# Fitting a minibinder to a bacterial four-helix bundle

How does a small protein grip a surface where greasy and charged groups sit side by side? The target, a bacterial four-helix bundle protein, mixes aromatic and aliphatic side chains with lysines and aspartates. A binder has to cover the former without cutting the latter off from water or a polar partner.

Target sequence: MKKEISSFEDLVVFQKAYKLSLKLHKLTLSMPKEEQYGLASQIRQASKSICANIAEGFGKQSVSTAEFKRFILIAMGSADEMRVWLRYCFDLGYLNEKTWVDFRNNYQDIAKMLKGLHKSWS

Starting binder, a helical design of 68 residues: MTLKEVGKEIMKYLWYSKGVEDVLDIAIEKMKKYEGDDKKEVLEKFKEAKESENQLSELINILLEILD

A model of the two together, with the target as the first chain:
């Protein structure tokens, strides 16, 4: 039985990315003041970009396969970007190892899902 | 239908799904109808993923292996 989707907000990949972005938004508010215009800002930007590009891709999927795939690649790039910022968070002592690995693995899953979507749409 | 084509169908269901377990149910149903030499191995992987505490991660890994 097919699950009914009425909005990008119902998509598994969107919900996962959105929940992570909210968690990281809140977490980055507690980072050192020096990071609020640096690493913290980059994290908030990249994590939300994944969500926005998934939503744009959803809107294009019935109109243009090429545009759908383009937004999926942009979202995937932002997920890869998050893995870089999370590594900095661990190496600079802002995240413990367990938290860092949990976030990293979640963004790896998002990137893998987006890769599979890109491969599956022709 | 090839295994890769089955994998693409499952990936499209995942895109439109509200829940990962429902996609795993669909994957198992599709694999039961699949008639390739690798049927038993892949079907068991989806069944194991359904019982995993990391269902999405396991599902994605199986699909990427199929699509590779």
């Amino acid at each position: 039985m097919k699950k009914e989707i009425s909005s990008f907000e119902d998509l598994v990949v969107f919900q996962k990315a959105y929940k992570l972005s909210l968690k990281l938004h809140k977490l980055t508010l507690s980072m050192p003041k020096e990071e609020q215009y640096g690493l913290a800002s980059q994290i908030r930007q990249a994590s939300k970009s994944i969500c926005a590009n998934i939503a744009e891709g959803f809107g294009k999927q019935s109109v243009s396969t090429a545009e759908f795939k383009r937004f999926i690649l942009i979202a995937m790039g932002s997920a890869d970007e998050m893995r870089v910022w999370l590594r900095y968070c661990f190496d600079l002592g802002y995240l413990n190892e367990k938290t860092w690995v949990d976030f990293r693995n979640n963004y790896q899953d998002i990137a893998k899902m987006l890769k599979g979507l890109h491969k599956s749409w022709s | 239908m090839t295994l890769k084509e089955v994998g693409k169908e499952i990936m499209k269901y995942l895109w439109y799904s509200k829940g990962v377990e429902d996609v795993l149910d669909i994957a198992i149903e599709k694999m039961k109808k699949y008639e390739g030499d690798d049927k038993k191995e892949v079907l068991e992987k989806f069944k194991e993923a359904k019982e995993s505490e990391n269902q999405l991660s396991e599902l994605i890994n199986i699909l990427l292996e199929i699509l590779d």

All structures and binding outcomes here are computed, not measured. Each variant faces the incumbent, the best design so far, and its swaps carry forward only if it wins.

## The aromatic anchor and its surroundings

How does binding shift, if at all, with the binder swaps W15Q and L67N?

Prediction: It shifts sharply downward. In the incumbent, W15 on helix 1 nestles among target residues including L11, F58, L117 and W121, and hydrogen-bonds to target Q61. L67, on helix 4, rests against target G116 and K119. The variant cannot be placed reliably on the target. Lost hydrophobic surface is a plausible cause, but neither swap can be singled out.

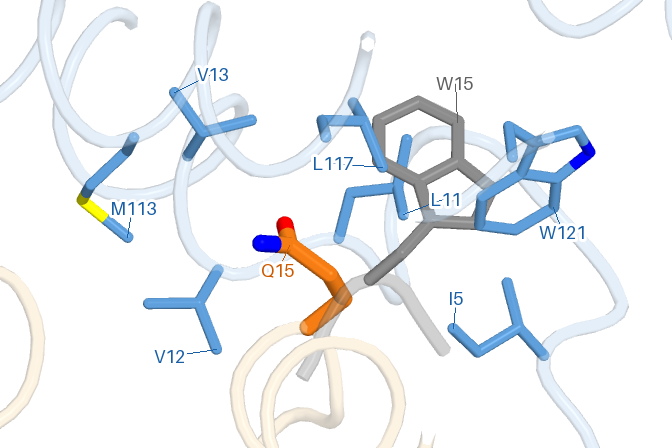
W15Q, with the old side chain gray, the new one orange and target residues, including L11, L117 and W121, blue. Only one of the repeated predictions is pictured each time, with dashes for its possible hydrogen bonds; the text goes by what most predictions agree on, which may be fewer bonds.

Do S17Y and L67T hurt binding?

Prediction: Yes, they hurt it. In the loop after helix 1, tyrosine reaches target K3, whereas serine only grazes the surface. T67 gives up target G116 and scarcely reaches K119. Either change could be responsible.

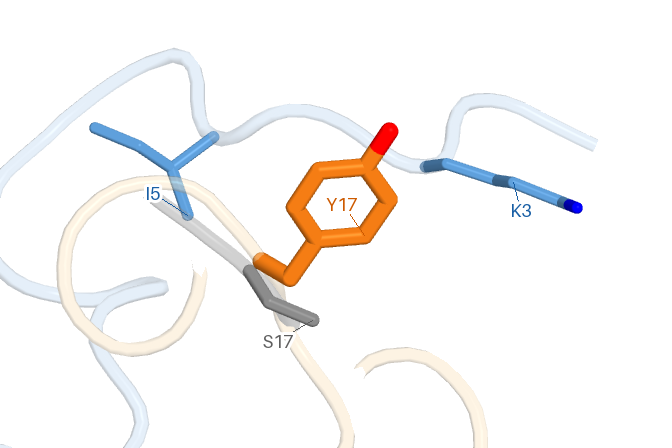
S17Y beside target K3 and I5.

How does I26V compare with the incumbent in affinity?

Prediction: It outperforms the incumbent, and I26V carries forward. Neither side chain at this helix 2 position keeps contact with the target, so the contacts do not explain the gain.

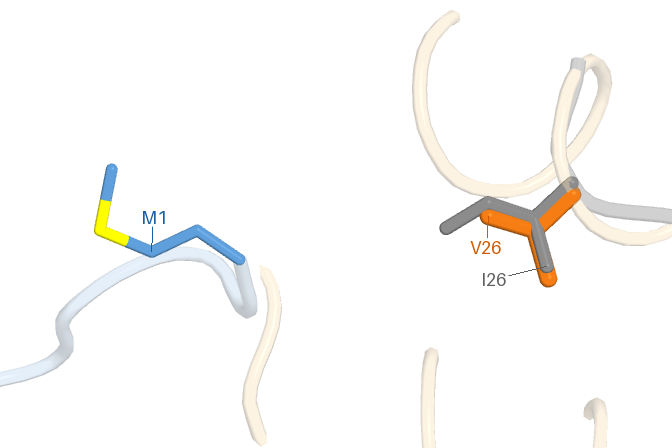
I26V, shown with target M1.

Which way, if any, do K8S and N61Y move binding?

Prediction: Steeply down. Position 8 on helix 1 still meets target S120, but Y61 on helix 4 loses asparagine's hydrogen bond to target K112 and finds no replacement. Binder L67 also parts from target G116 and K119. Helix 4 may sit less well, though the two swaps' effects cannot be separated.

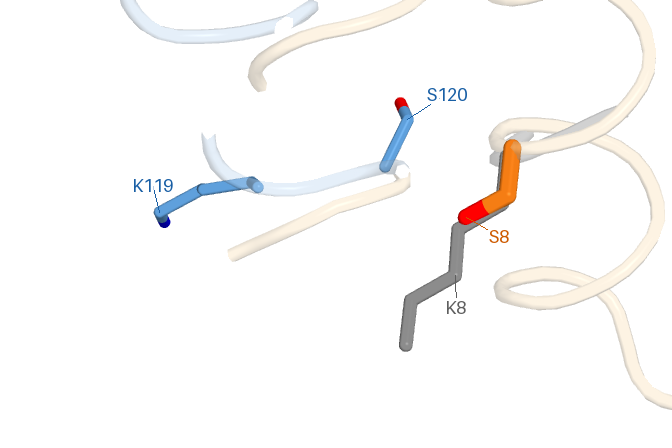
K8S near target K119 and S120.

## The loop and the helices on either side

Does K18S weaken binding?

Prediction: No, binding is essentially unchanged. The loop lysine hydrogen-bonds to the backbone of target E4 and leans on I5 and D10. Serine only brushes that area, while binder D22 picks up target K2. The lysine's contacts seem dispensable.

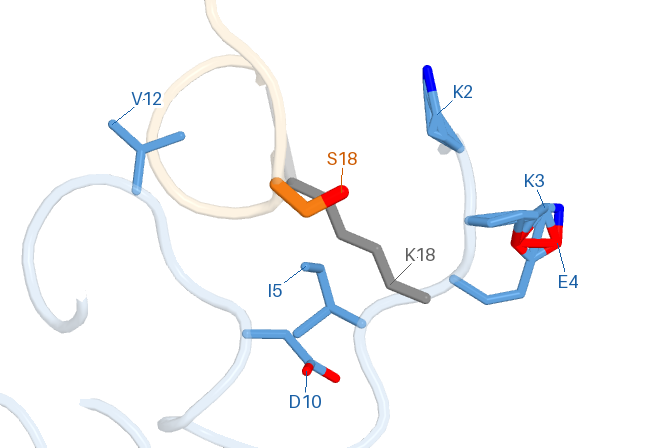
K18S with target E4, I5 and D10.

Where does L67E stand against the incumbent?

Prediction: It falls far short. Glutamate gains a hydrogen bond to target S120 but surrenders leucine's contacts with target G116 and K119. Glycine has no side chain and leaves a flat patch on a helix, which leucine probably covers better than a water-loving carboxylate can.

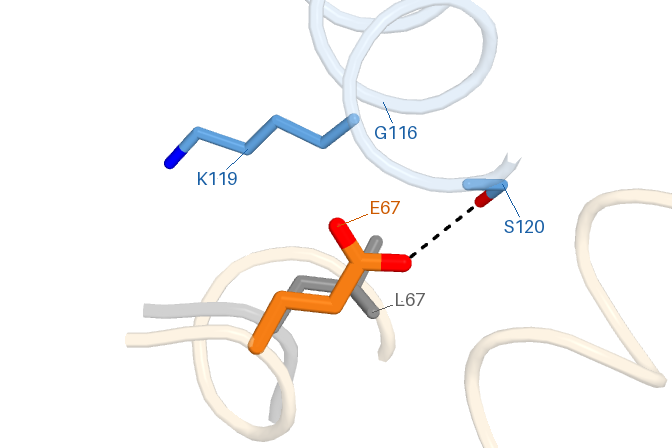
L67E facing target G116, K119 and S120.

What happens to binding with S17E?

Prediction: It drops a long way. Both side chains touch the target only lightly, but binder K18 loses its hydrogen bond to target E4, and binder W15 stops packing against target Q61. A larger, charged residue may disturb the loop, especially near the target's acidic D10.

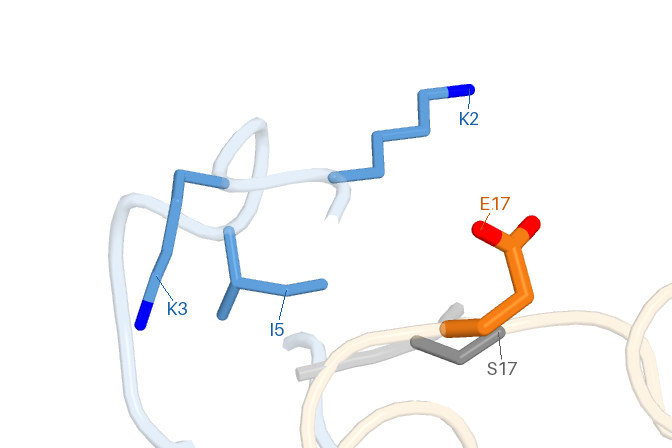
S17E near target K2, K3 and I5.

Do M11W and V20L harm binding?

Prediction: Yes, it weakens. On helix 1, tryptophan meets the same target residues as methionine: M113, G116, L117 and S120. On helix 2, L20 loses valine's faint contact with target V12. Binder D68 gains a salt bridge to target K119, but binder K12 and W15 lose packing against target S120 and Q61, respectively. Extra bulk at either position may shift the fit.

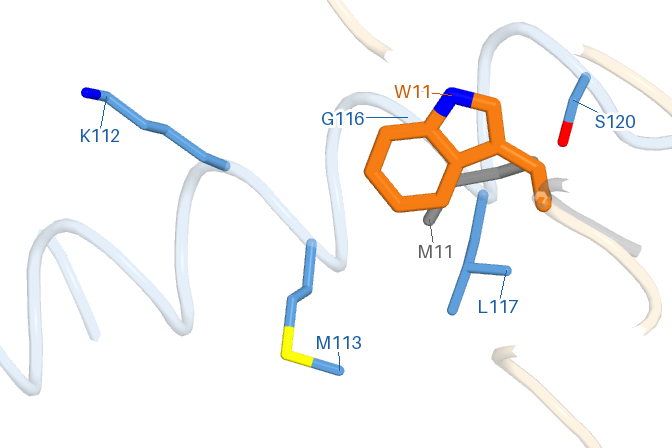
M11W against target M113, G116, L117 and S120.

How does the variant with Y16M and K18S measure up?

Prediction: It beats the incumbent, and both swaps carry forward. At the end of helix 1, tyrosine's hydrogen bond to target Q61 gives way to methionine's contacts with target I5 and F58. S18 again skims the surface. Since K18S alone is neutral, Y16M is the likely contributor, perhaps because its flexible, nonpolar chain suits those greasy neighbours.

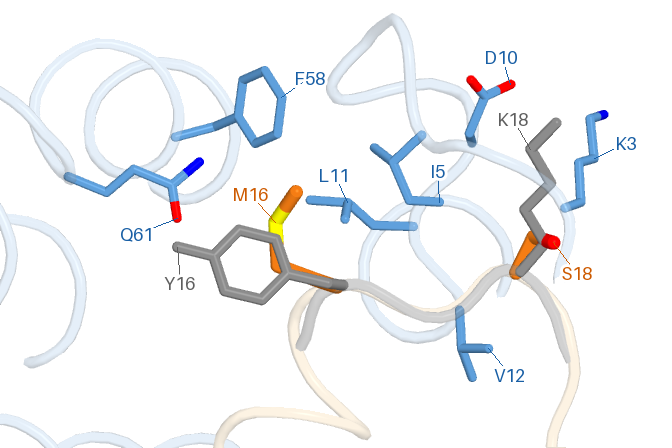
Y16M and K18S among target I5, D10, F58 and Q61.

Does binding shift with S17T and L64P?

Prediction: It shifts far downward. The incumbent's S17 now shares a backbone hydrogen bond with target V12, which T17 lacks. P64 loses leucine's contact with target K112, and binder M16 leaves target I5 and F58. Proline may distort helix 4, and branched threonine may strain the loop.

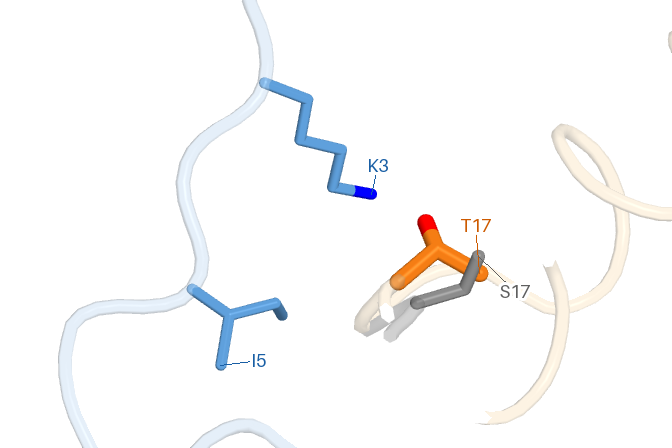
S17T beside target K3 and I5.

## Along the target's C-terminal helix

Does K12R cost any binding?

Prediction: No, it stays about the same. Arginine keeps this helix 1 position against target W121 and adds a hydrogen bond to the backbone of target S120. Competition from water may leave that bond worth little.

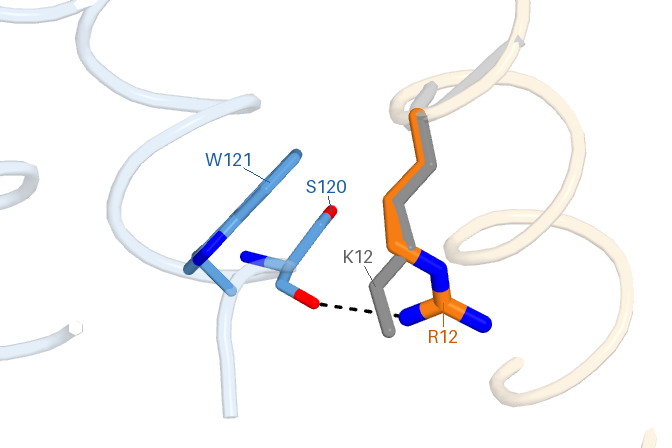
K12R with target S120 and W121.

How do S57T and I60V together compare with the incumbent?

Prediction: They match it closely. On helix 4, T57 preserves the hydrogen bond to target D109 and also nestles against it. The shorter V60 lets go of that aspartate but retains target K112 and M113, so the local chemistry changes little.

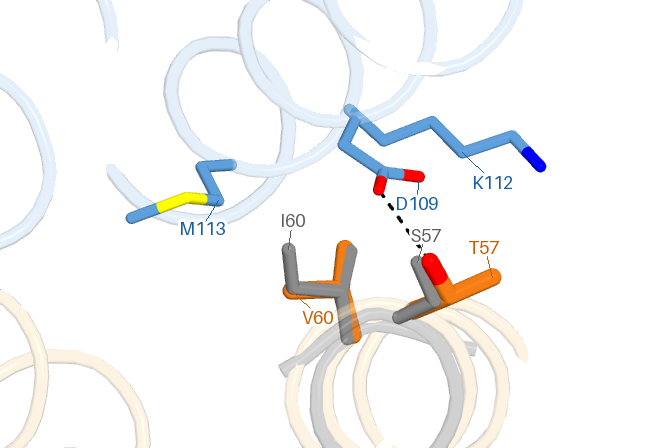
S57T and I60V opposite target D109, K112 and M113.

How does binding respond to Y13Q and I60T?

Prediction: It hardly shifts. Q13 on helix 1 drops tyrosine's contact with target K2. T60, like valine, keeps target K112 and M113 while losing D109. Neither missing contact appears essential.

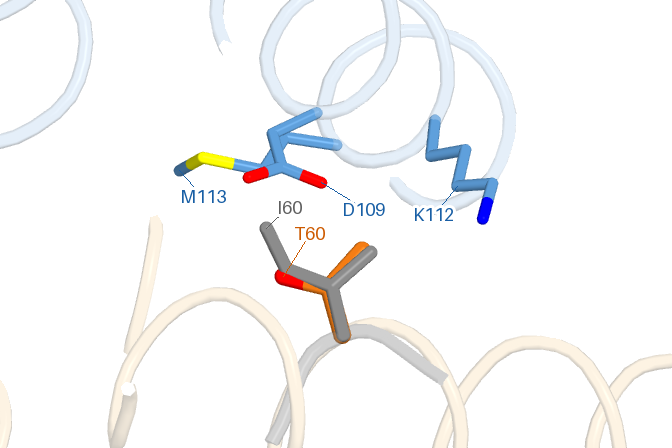
I60T opposite target D109, K112 and M113.

Do M11Y and S17V impair binding?

Prediction: Yes, severely. The incumbent's M11 lies across the target helix from M113 to S120, and its S17 bonds to the backbone of target V12. The variant has no trustworthy bound arrangement, so there are no new contacts to explain the result. Crowding at either position is possible.

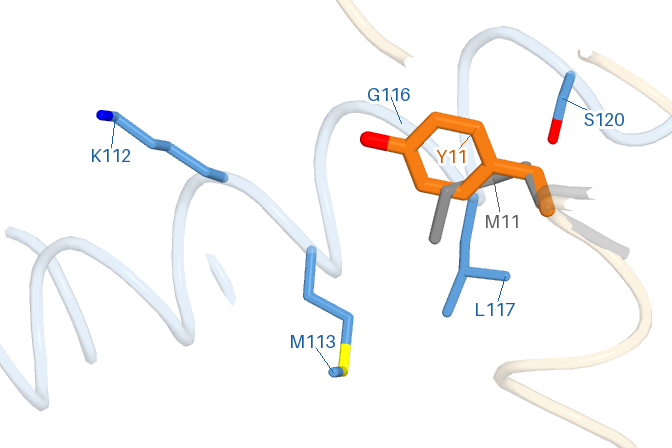
M11Y with target M113, G116, L117 and S120.

How does L67W fare against the incumbent?

Prediction: It falls far behind. Tryptophan still covers target G116 and adds S120, but binder L56 loses target V12 and M113. The large ring may lever helix 4 out of position, suggesting that hydrophobicity alone is not enough here.

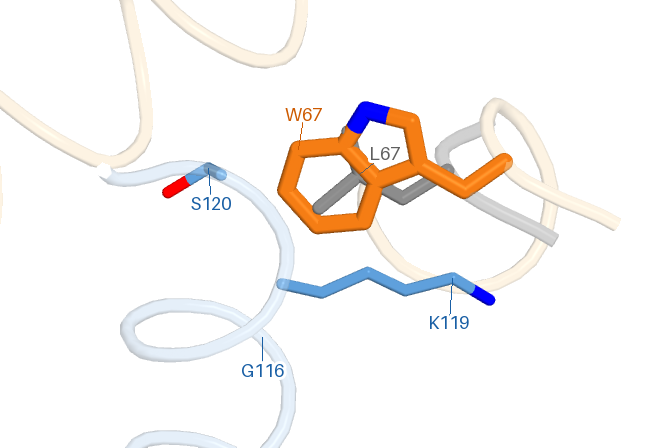
L67W facing target G116, K119 and S120.

What does K12I do to binding?

Prediction: It shifts binding upward, and K12I carries forward. Isoleucine touches both S120 and W121 on the target, where the incumbent's lysine meets only W121. A compact, uncharged side chain plausibly suits that aromatic ring. The gain comes even though binder M11 and L56 lose contact with target M113.

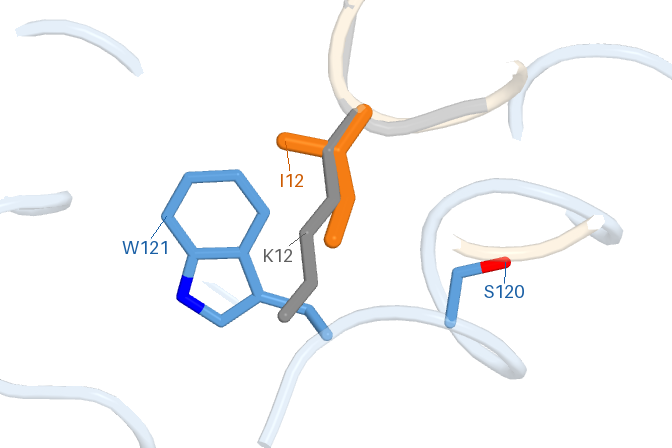
K12I with target S120 and W121.

## The whole interface

The best design combines K12I, Y16M, K18S and I26V, and is predicted to bind far better than the start.

Final sequence: MTLKEVGKEIMIYLWMSSGVEDVLDVAIEKMKKYEGDDKKEVLEKFKEAKESENQLSELINILLEILD

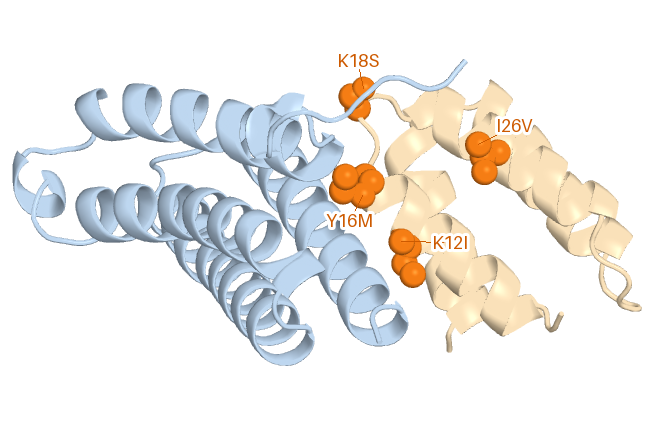
The final complex, with the target pale blue, the binder pale orange and side chains that differ from the start as orange spheres.

The predictions favor a hydrophobic centre on binder helix 1. W15 sits in the target's aromatic and aliphatic cluster, flanked by flexible M16 against target I5 and F58 and compact I12 against target W121. Methionine remains the choice at binder position 11, although its aromatic replacements appear only alongside other swaps.

In the binder's loop, they favor a small serine at 17, with its backbone bonded to target V12, while 18 accepts serine or lysine. Valine is preferred to isoleucine at 26, for reasons the interface does not reveal.

On binder helix 4, the favored design has a hydroxyl at 57 for target D109, N61 and L64 beside target K112, and a medium-sized nonpolar L67 over target G116. Position 60 tolerates valine or threonine in the pairs tried. The predictions argue most directly against glutamate at 17 and against glutamate or tryptophan at 67. They also caution against trading a good nonpolar fit for an extra hydrogen bond.